The target is a nuclease from Prochlorococcus.

Target sequence: MNKFFTKILILLASLFWFHSGVDAAEILQVTSSSVLLIGDHNRTYTVKLACTEITPDLEEESLKWLKKQLPRHTKVNLKPKGSVNGVLVAKVIPFDSEIDITEKYINEGLATNKC

Starting nanobody, numbered sequentially along the chain: EVQLVESGGGLVQAGGSLRLSCAASGFIVSILDVDWYRQAPGKQRVVVASIYSSGDIEYSNSVKGRFTISRDNAKNTVYLQMNSLKPEDTAVYYCAALYVISIFRADWYWGQGTQVTVSS

Co-folded model of the target and the binder:
Amino acid sequence: MNKFFTKILILLASLFWFHSGVDAAEILQVTSSSVLLIGDHNRTYTVKLACTEITPDLEEESLKWLKKQLPRHTKVNLKPKGSVNGVLVAKVIPFDSEIDITEKYINEGLATNKC
Amino acid sequence: EVQLVESGGGLVQAGGSLRLSCAASGFIVSILDVDWYRQAPGKQRVVVASIYSSGDIEYSNSVKGRFTISRDNAKNTVYLQMNSLKPEDTAVYYCAALYVISIFRADWYWGQGTQVTVSS
């Protein structure tokens, strides 16, 4: 692989890690207690909350709570942690609070950290 | 394929009114969540009004009381009535429609935009 393509790949990887920072992703919908529909520029993708385990008997309460925390069009930073079956797994940090939504979840007693 | 076509933009004096249309084809507009966004020169694109498939409506604080979003299901069209226009309303206005297929999948459709210019 020539050095020009190697430099381009490293640059693109760096941009990918920080790309979501400035004109940021927004919440389009909270679709479950741990799954969000995200808009970024003109694209949509699904994000599952990283390191977040909701007990099944708390799913409806957690969904209602999460919708209140992340109303549509809320600006968020995403910190990718991986993917599963094409679904991005990420930490989600609203701009206004700057607190990882999973930390809020745990403080409410609705979730546990599972990493 | 869903297509959204905006129209109704133009040049208007401050204090004037315009009505934007977002005509949808390929899908019934009443099952979509439709947003009006605007992007002013050198600024980030921001939402100004939303009408949800439920019929719920939201406005940004900058347009509340001046803009009205509505939906005409017979014409498969969403409208943005813009009254009391100000120079800071000058922007390209886009409609976008969201169709949520499942908890893991949605489609997001965008129009090409229509220019609104408000002169003082």

All structures and effects on binding described here are computer predictions, not laboratory measurements.

## Step 1: V100->W

What happens when a valine in the binder's CDR3 grows into a tryptophan? V100->W is predicted to be helpful, and this variant becomes the reference, the design that later mutations build on and are compared with.

Valine rests against target L37, while the larger ring reaches both L37 and Q29, and that wider coverage probably contributes. The rest of the interface shifts too. Binder Y37 and Q39 gain hydrogen bonds to target H73 and D23, respectively. Binder D35 loses its salt bridge to target R72, and binder S50 and I103 lose hydrogen bonds to target H73 and T31.

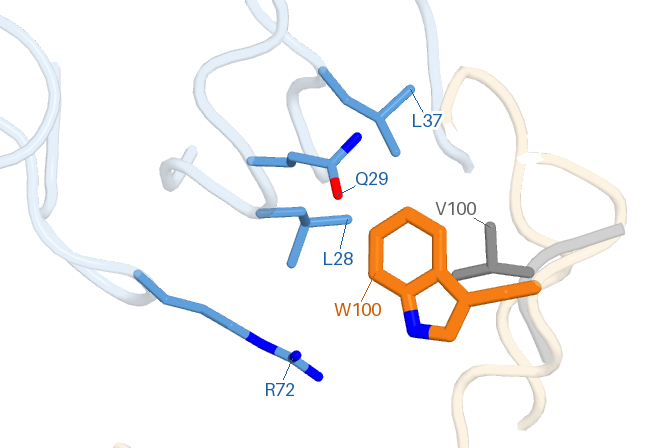
V100->W near target L28, Q29, L37 and R72, with the old binder laid onto the new pose, the old side chain gray, the new one orange and target residues blue. In every panel, a dashed line is a polar contact in that particular model; a bond that most other predictions lack is treated as absent in the text.

## Step 2: W100->R, I103->E, W108->E

How does CDR3 respond to three charged side chains? Together, W100->R, I103->E and W108->E are expected to reduce affinity sharply, so none is kept.

In the reference, binder W100 covers target Q29 and L37, the backbone of binder I103 bonds to target Q29, and binder W108 lies across target E26, L28, G39, N42, R43 and T44. The variant cannot be placed reliably on the target. Losing both large rings is a plausible cause, though the mutations cannot be judged separately.

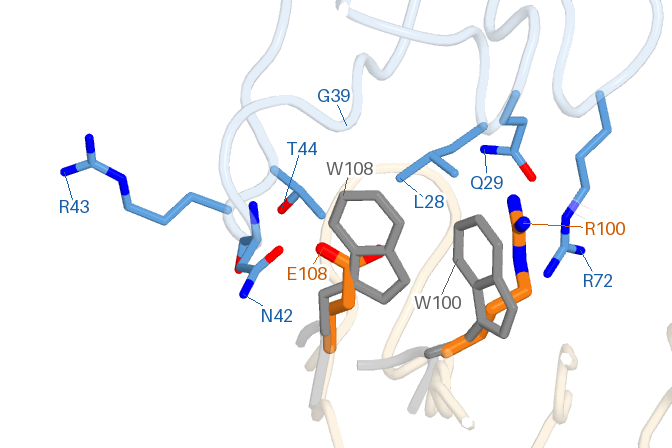
W108->E and W100->R laid onto the reference pose, near target L28, Q29, N42, R43, T44 and R72.

## Step 3: L98->E

What about a single charge in CDR3? L98->E is predicted to be very harmful, and the leucine stays.

Binder L98 sits against target L28, a hydrophobic side chain on a strand. No dependable pose emerges for the variant, but a carboxylate here would presumably have to shed water, and a leucine neighbour offers it no compensating bond.

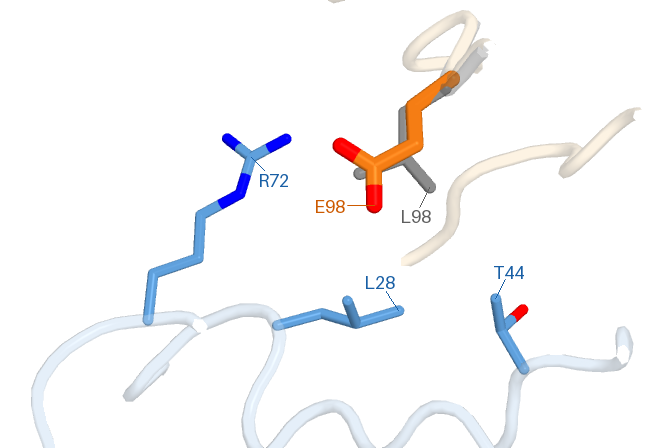
L98->E laid onto the reference pose, with target L28, T44 and R72.

## Step 4: S50->I

Suppose a framework serine becomes larger and hydrophobic: which way does the prediction go? S50->I is expected to reduce affinity greatly and is set aside.

Binder S50 only grazes target H73 in the reference, so there is little direct contact to lose, and the variant's placement is too uncertain to explain the result. Perhaps a branched side chain lacks room beside this target loop.

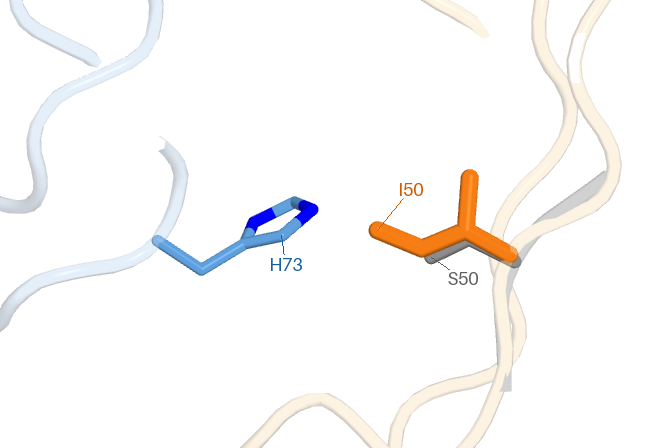
S50->I laid onto the reference pose, beside target H73.

## Step 5: A106->L

What does a larger hydrophobic side chain do at CDR3 position 106? A106->L is predicted to be strongly harmful, leaving the reference unchanged.

Binder A106 hydrogen-bonds through its backbone to T44 on a target strand. Leucine has the same backbone groups, yet the variant finds no convincing pose. Its bulk may keep the loop from coming close enough to form that bond.

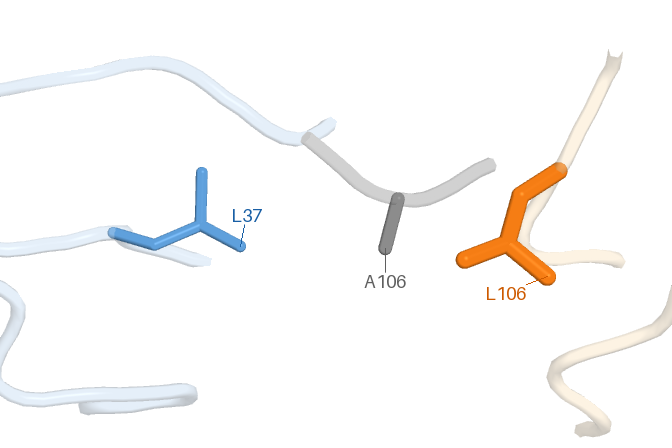
A106->L laid onto the reference pose, beside target L37.

## Step 6: Y52->R

How does arginine compare with tyrosine in CDR2? With Y52->R, affinity is expected to fall steeply, so the tyrosine is retained.

Binder Y52 lies against target R72, and aromatic rings generally pair well with arginine's flat, positive end. The mutation would bring like charges together. Repulsion is a reasonable inference, although there is no trustworthy structure of the new complex to check it against.

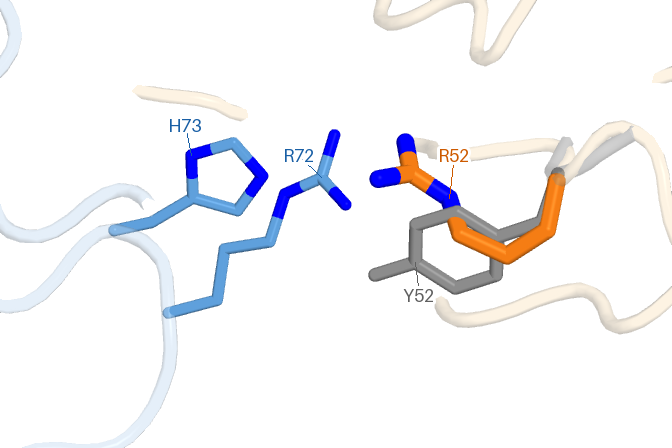
Y52->R laid onto the reference pose, with target R72 and H73.

## Step 7: A106->R

Back in CDR3, how does a long, flexible, charged residue fare at 106? A106->R is predicted to be very harmful and is dropped.

As with leucine, the binder's position becomes uncertain, so the fate of its backbone bond to target T44 is unknown. When a hydrophobic and a charged replacement both fare this poorly, the likeliest cause is what they share: both are much larger than alanine.

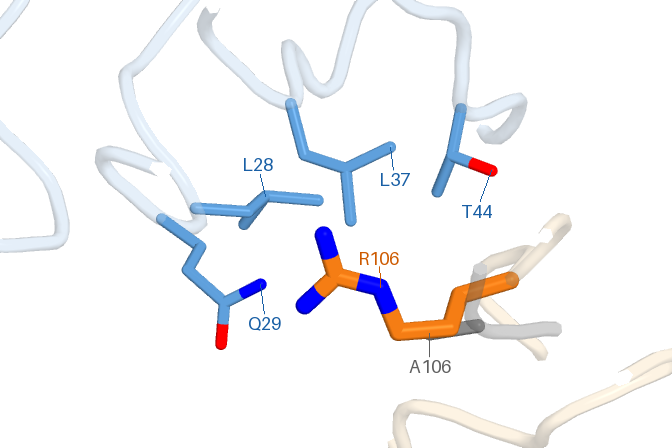
A106->R laid onto the reference pose, with target L28, Q29, L37 and T44.

## Step 8: W100->L, F104->G, W108->E

What if three aromatic residues in CDR3 are exchanged at once? The combination of W100->L, F104->G and W108->E is expected to reduce affinity severely, and the reference stands.

These mutations remove the ring over target Q29 and L37, the ring on target T31, and the ring spanning the patch around target L28 and N42. No reliable pose results. A joint outcome like this does not show that each mutation is harmful by itself.

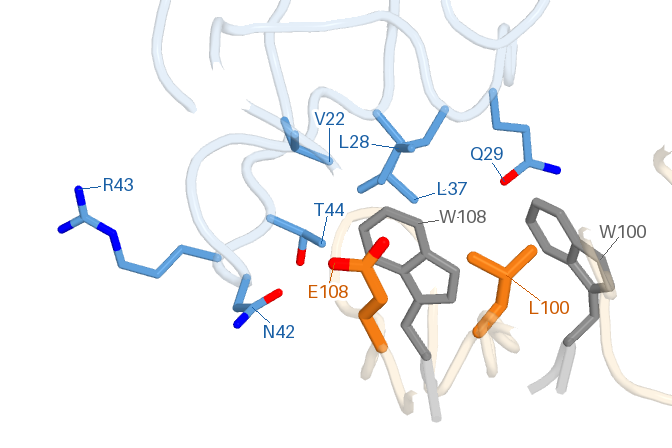
W108->E and W100->L, with target V22, L28, Q29, L37, N42, R43 and T44.

## Step 9: I28->S, S30->N, F104->H

What comes of two polar substitutions in CDR1 and a histidine in CDR3? As a set, I28->S, S30->N and F104->H are predicted to be helpful, and all three pass into the reference.

Binder positions 28 and 30 make no lasting contact with the target before or after. Binder H104 leans on target T31 just as phenylalanine does. A more polar ring might suit threonine, but the contacts do not explain the gain, and no single mutation can be credited.

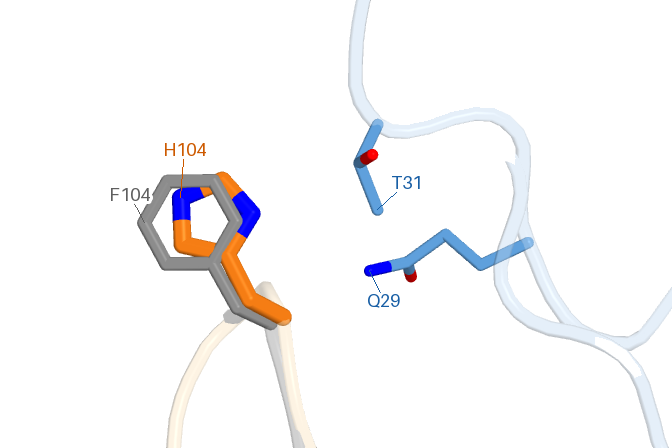
F104->H, with target Q29 and T31.

## Step 10: S50->I

Does the updated reference respond differently to isoleucine at framework position 50? S50->I is again predicted to be strongly harmful, and serine remains.

The serine still just brushes target H73, and the variant again has no well-defined placement. The same result in two backgrounds suggests a local constraint, either limited room or a role for serine in the binder's own structure. Light contact does not make a position free to change.

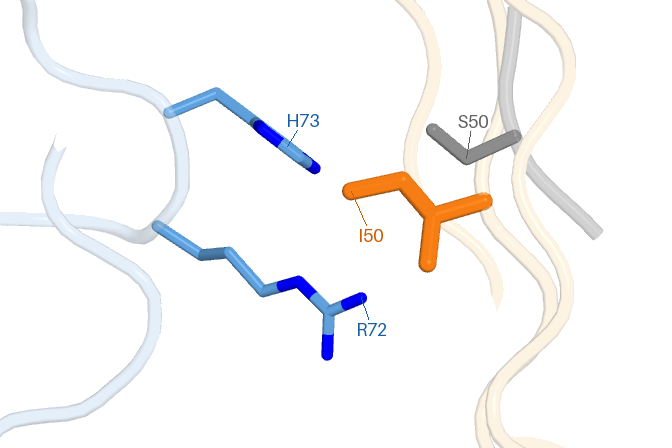
S50->I, with target R72 and H73.

## Step 11: H104->G

What happens if CDR3 position 104 has no side chain at all? H104->G is expected to enhance affinity and is carried forward.

The histidine's contact with target T31 disappears, and two neighbours trade roles. Binder G104 takes over the backbone hydrogen bond to target Q29 from binder I103, which now settles against target T31. Glycine can adopt backbone angles that other residues resist, and this may let the loop fit the strand better. The loss in step 8, which also has glycine here, therefore more likely comes from replacing the tryptophans.

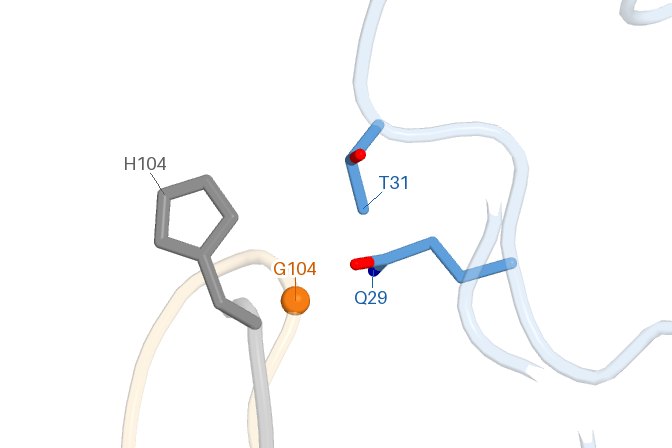
H104->G, with target Q29 and T31.

## Step 12: W108->Q

How does glutamine compare with tryptophan near the end of CDR3? W108->Q is predicted to be very harmful and is not adopted.

Binder W108 spreads over target E26, L28, G39, N42, R43 and T44, whereas glutamine merely skims the last three. Binder I103 also comes away from target T31, and a new hydrogen bond from binder W110 to target N42 does not make up the difference. With position 108 changed alone, the evidence points to a need for a broad ring on this patch.

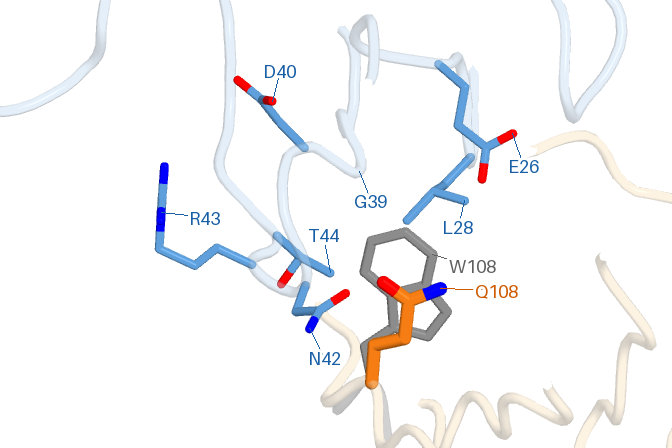
W108->Q, with target E26, L28, G39, D40, N42, R43 and T44.

## Step 13: G104->W

What if position 104 goes from the smallest residue to the largest? G104->W is expected to reduce affinity, so glycine stays.

The tryptophan touches target T31 and V35 and makes a backbone hydrogen bond to target T46. Meanwhile, the bond to target Q29 passes from binder position 104 back to I103, which leaves target T31, and binder Q44 loses its contact with target F95. The new contacts seem to be worth less than the arrangement they displace.

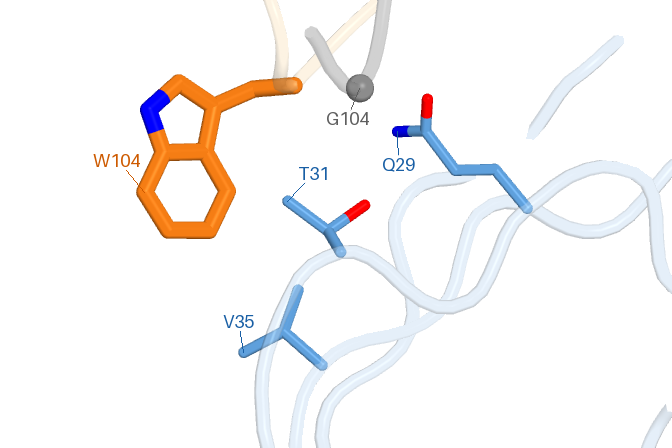
G104->W, with target Q29, T31 and V35.

## Step 14: D35->N, Y52->F, L98->Y

What is the effect of one mutation in each CDR? D35->N, Y52->F and L98->Y are jointly predicted to be highly harmful, and the reference is retained.

In the reference, binder D35 hydrogen-bonds to target H73, binder Y52 meets target R72, and binder L98 meets target L28. The mutations respectively remove a charge, remove a hydroxyl and add bulk. Any of these could matter, and without a credible pose or the same mutations made singly, the cause stays open.

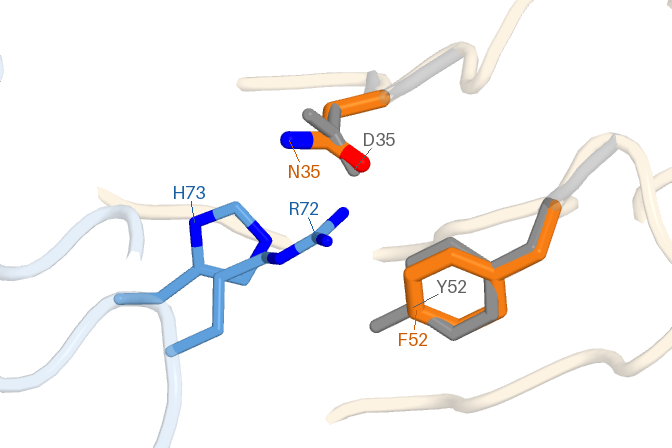
Y52->F and D35->N laid onto the reference pose, with target R72 and H73.

## Step 15: W100->Y

Does it matter which aromatic residue occupies CDR3 position 100? W100->Y is expected to reduce affinity by a wide margin, and tryptophan keeps its place.

Tyrosine gives up the packing against target Q29 and L37 and hydrogen-bonds to target R72 instead. Binder D35 regains its salt bridge to that arginine and the backbone of binder G104 bonds to target T46, while binder Q44 parts from target F95. The added polar bonds apparently cannot replace the lost packing.

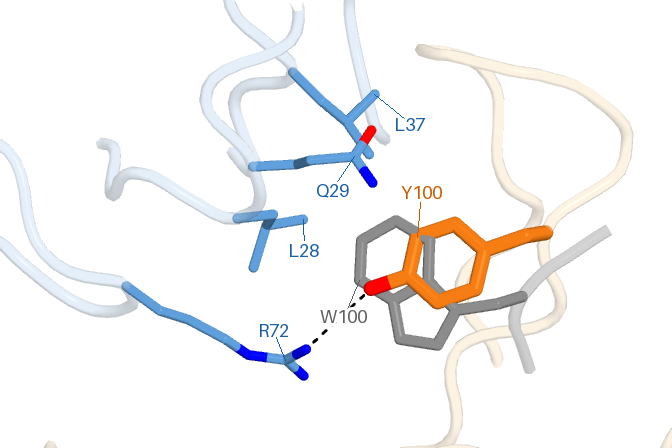
W100->Y, with target L28, Q29, L37 and R72.

## Step 16: G104->M

How does a flexible, unbranched side chain do at 104? G104->M is predicted to be harmful and is not kept.

Methionine rests on target T31. As in step 13, binder I103 leaves that threonine and takes back the backbone bond to target Q29, and binder Q44 loses touch with target F95. Histidine, tryptophan and methionine all rank below glycine, which suggests that a sizeable side chain here competes with binder I103 for the same spot.

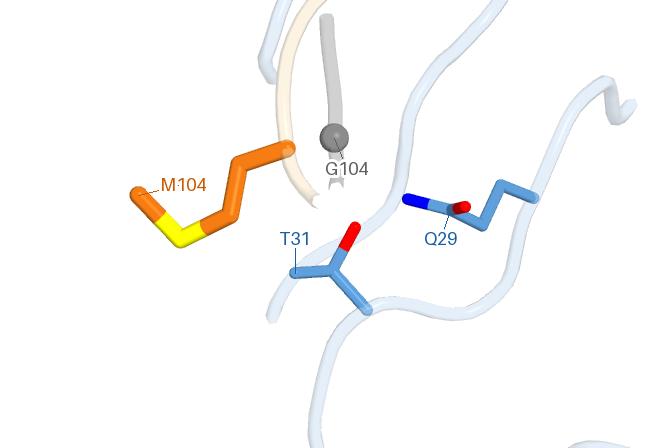
G104->M, with target Q29 and T31.

## What the target wants

The best design is the reference from step 11, which carries I28->S, S30->N, V100->W and F104->G relative to the start and is predicted to bind far better.

Its sequence: EVQLVESGGGLVQAGGSLRLSCAASGFSVNILDVDWYRQAPGKQRVVVASIYSSGDIEYSNSVKGRFTISRDNAKNTVYLQMNSLKPEDTAVYYCAALYWISIGRADWYWGQGTQVTVSS

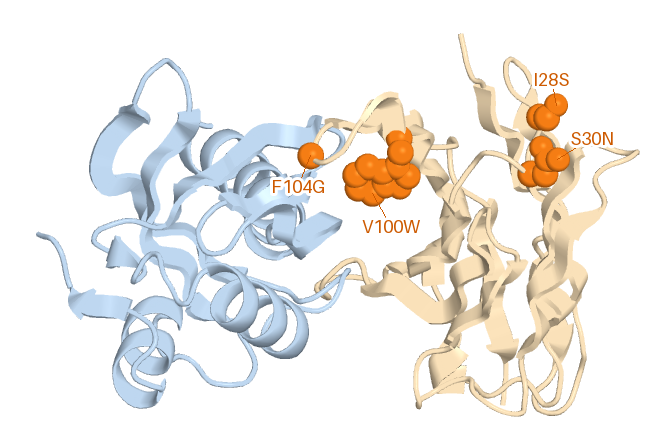
The whole final complex, with the target pale blue, the binder pale orange and the side chains that differ from the start as orange spheres.

The predictions favor a CDR3 that lays hydrophobic side chains across the target's strands. Binder W108 covers the patch around target L28, G39 and N42 to T44, binder W100 covers target Q29 and L37, and binder L98 and I103 meet target L28 and T31, respectively. Between these, small residues are preferred: binder G104 and A106 bond through their backbones to target Q29 and T44.

At the target's R72 and H73 loop, the favored design offers acidic and aromatic partners, with binder D33 and Y52 facing the arginine and binder D35, Y37 and V47 facing the histidine, alongside a small S50. Binder framework residues Q39, Q44, R45 and W110 extend the modelled interface, though no step tests them.

The predictions argue against a negative charge at binder position 98, a positive charge at 52, added bulk at 50, 104 or 106, and the replacement of W100 or W108, even when the substitute brings new hydrogen bonds.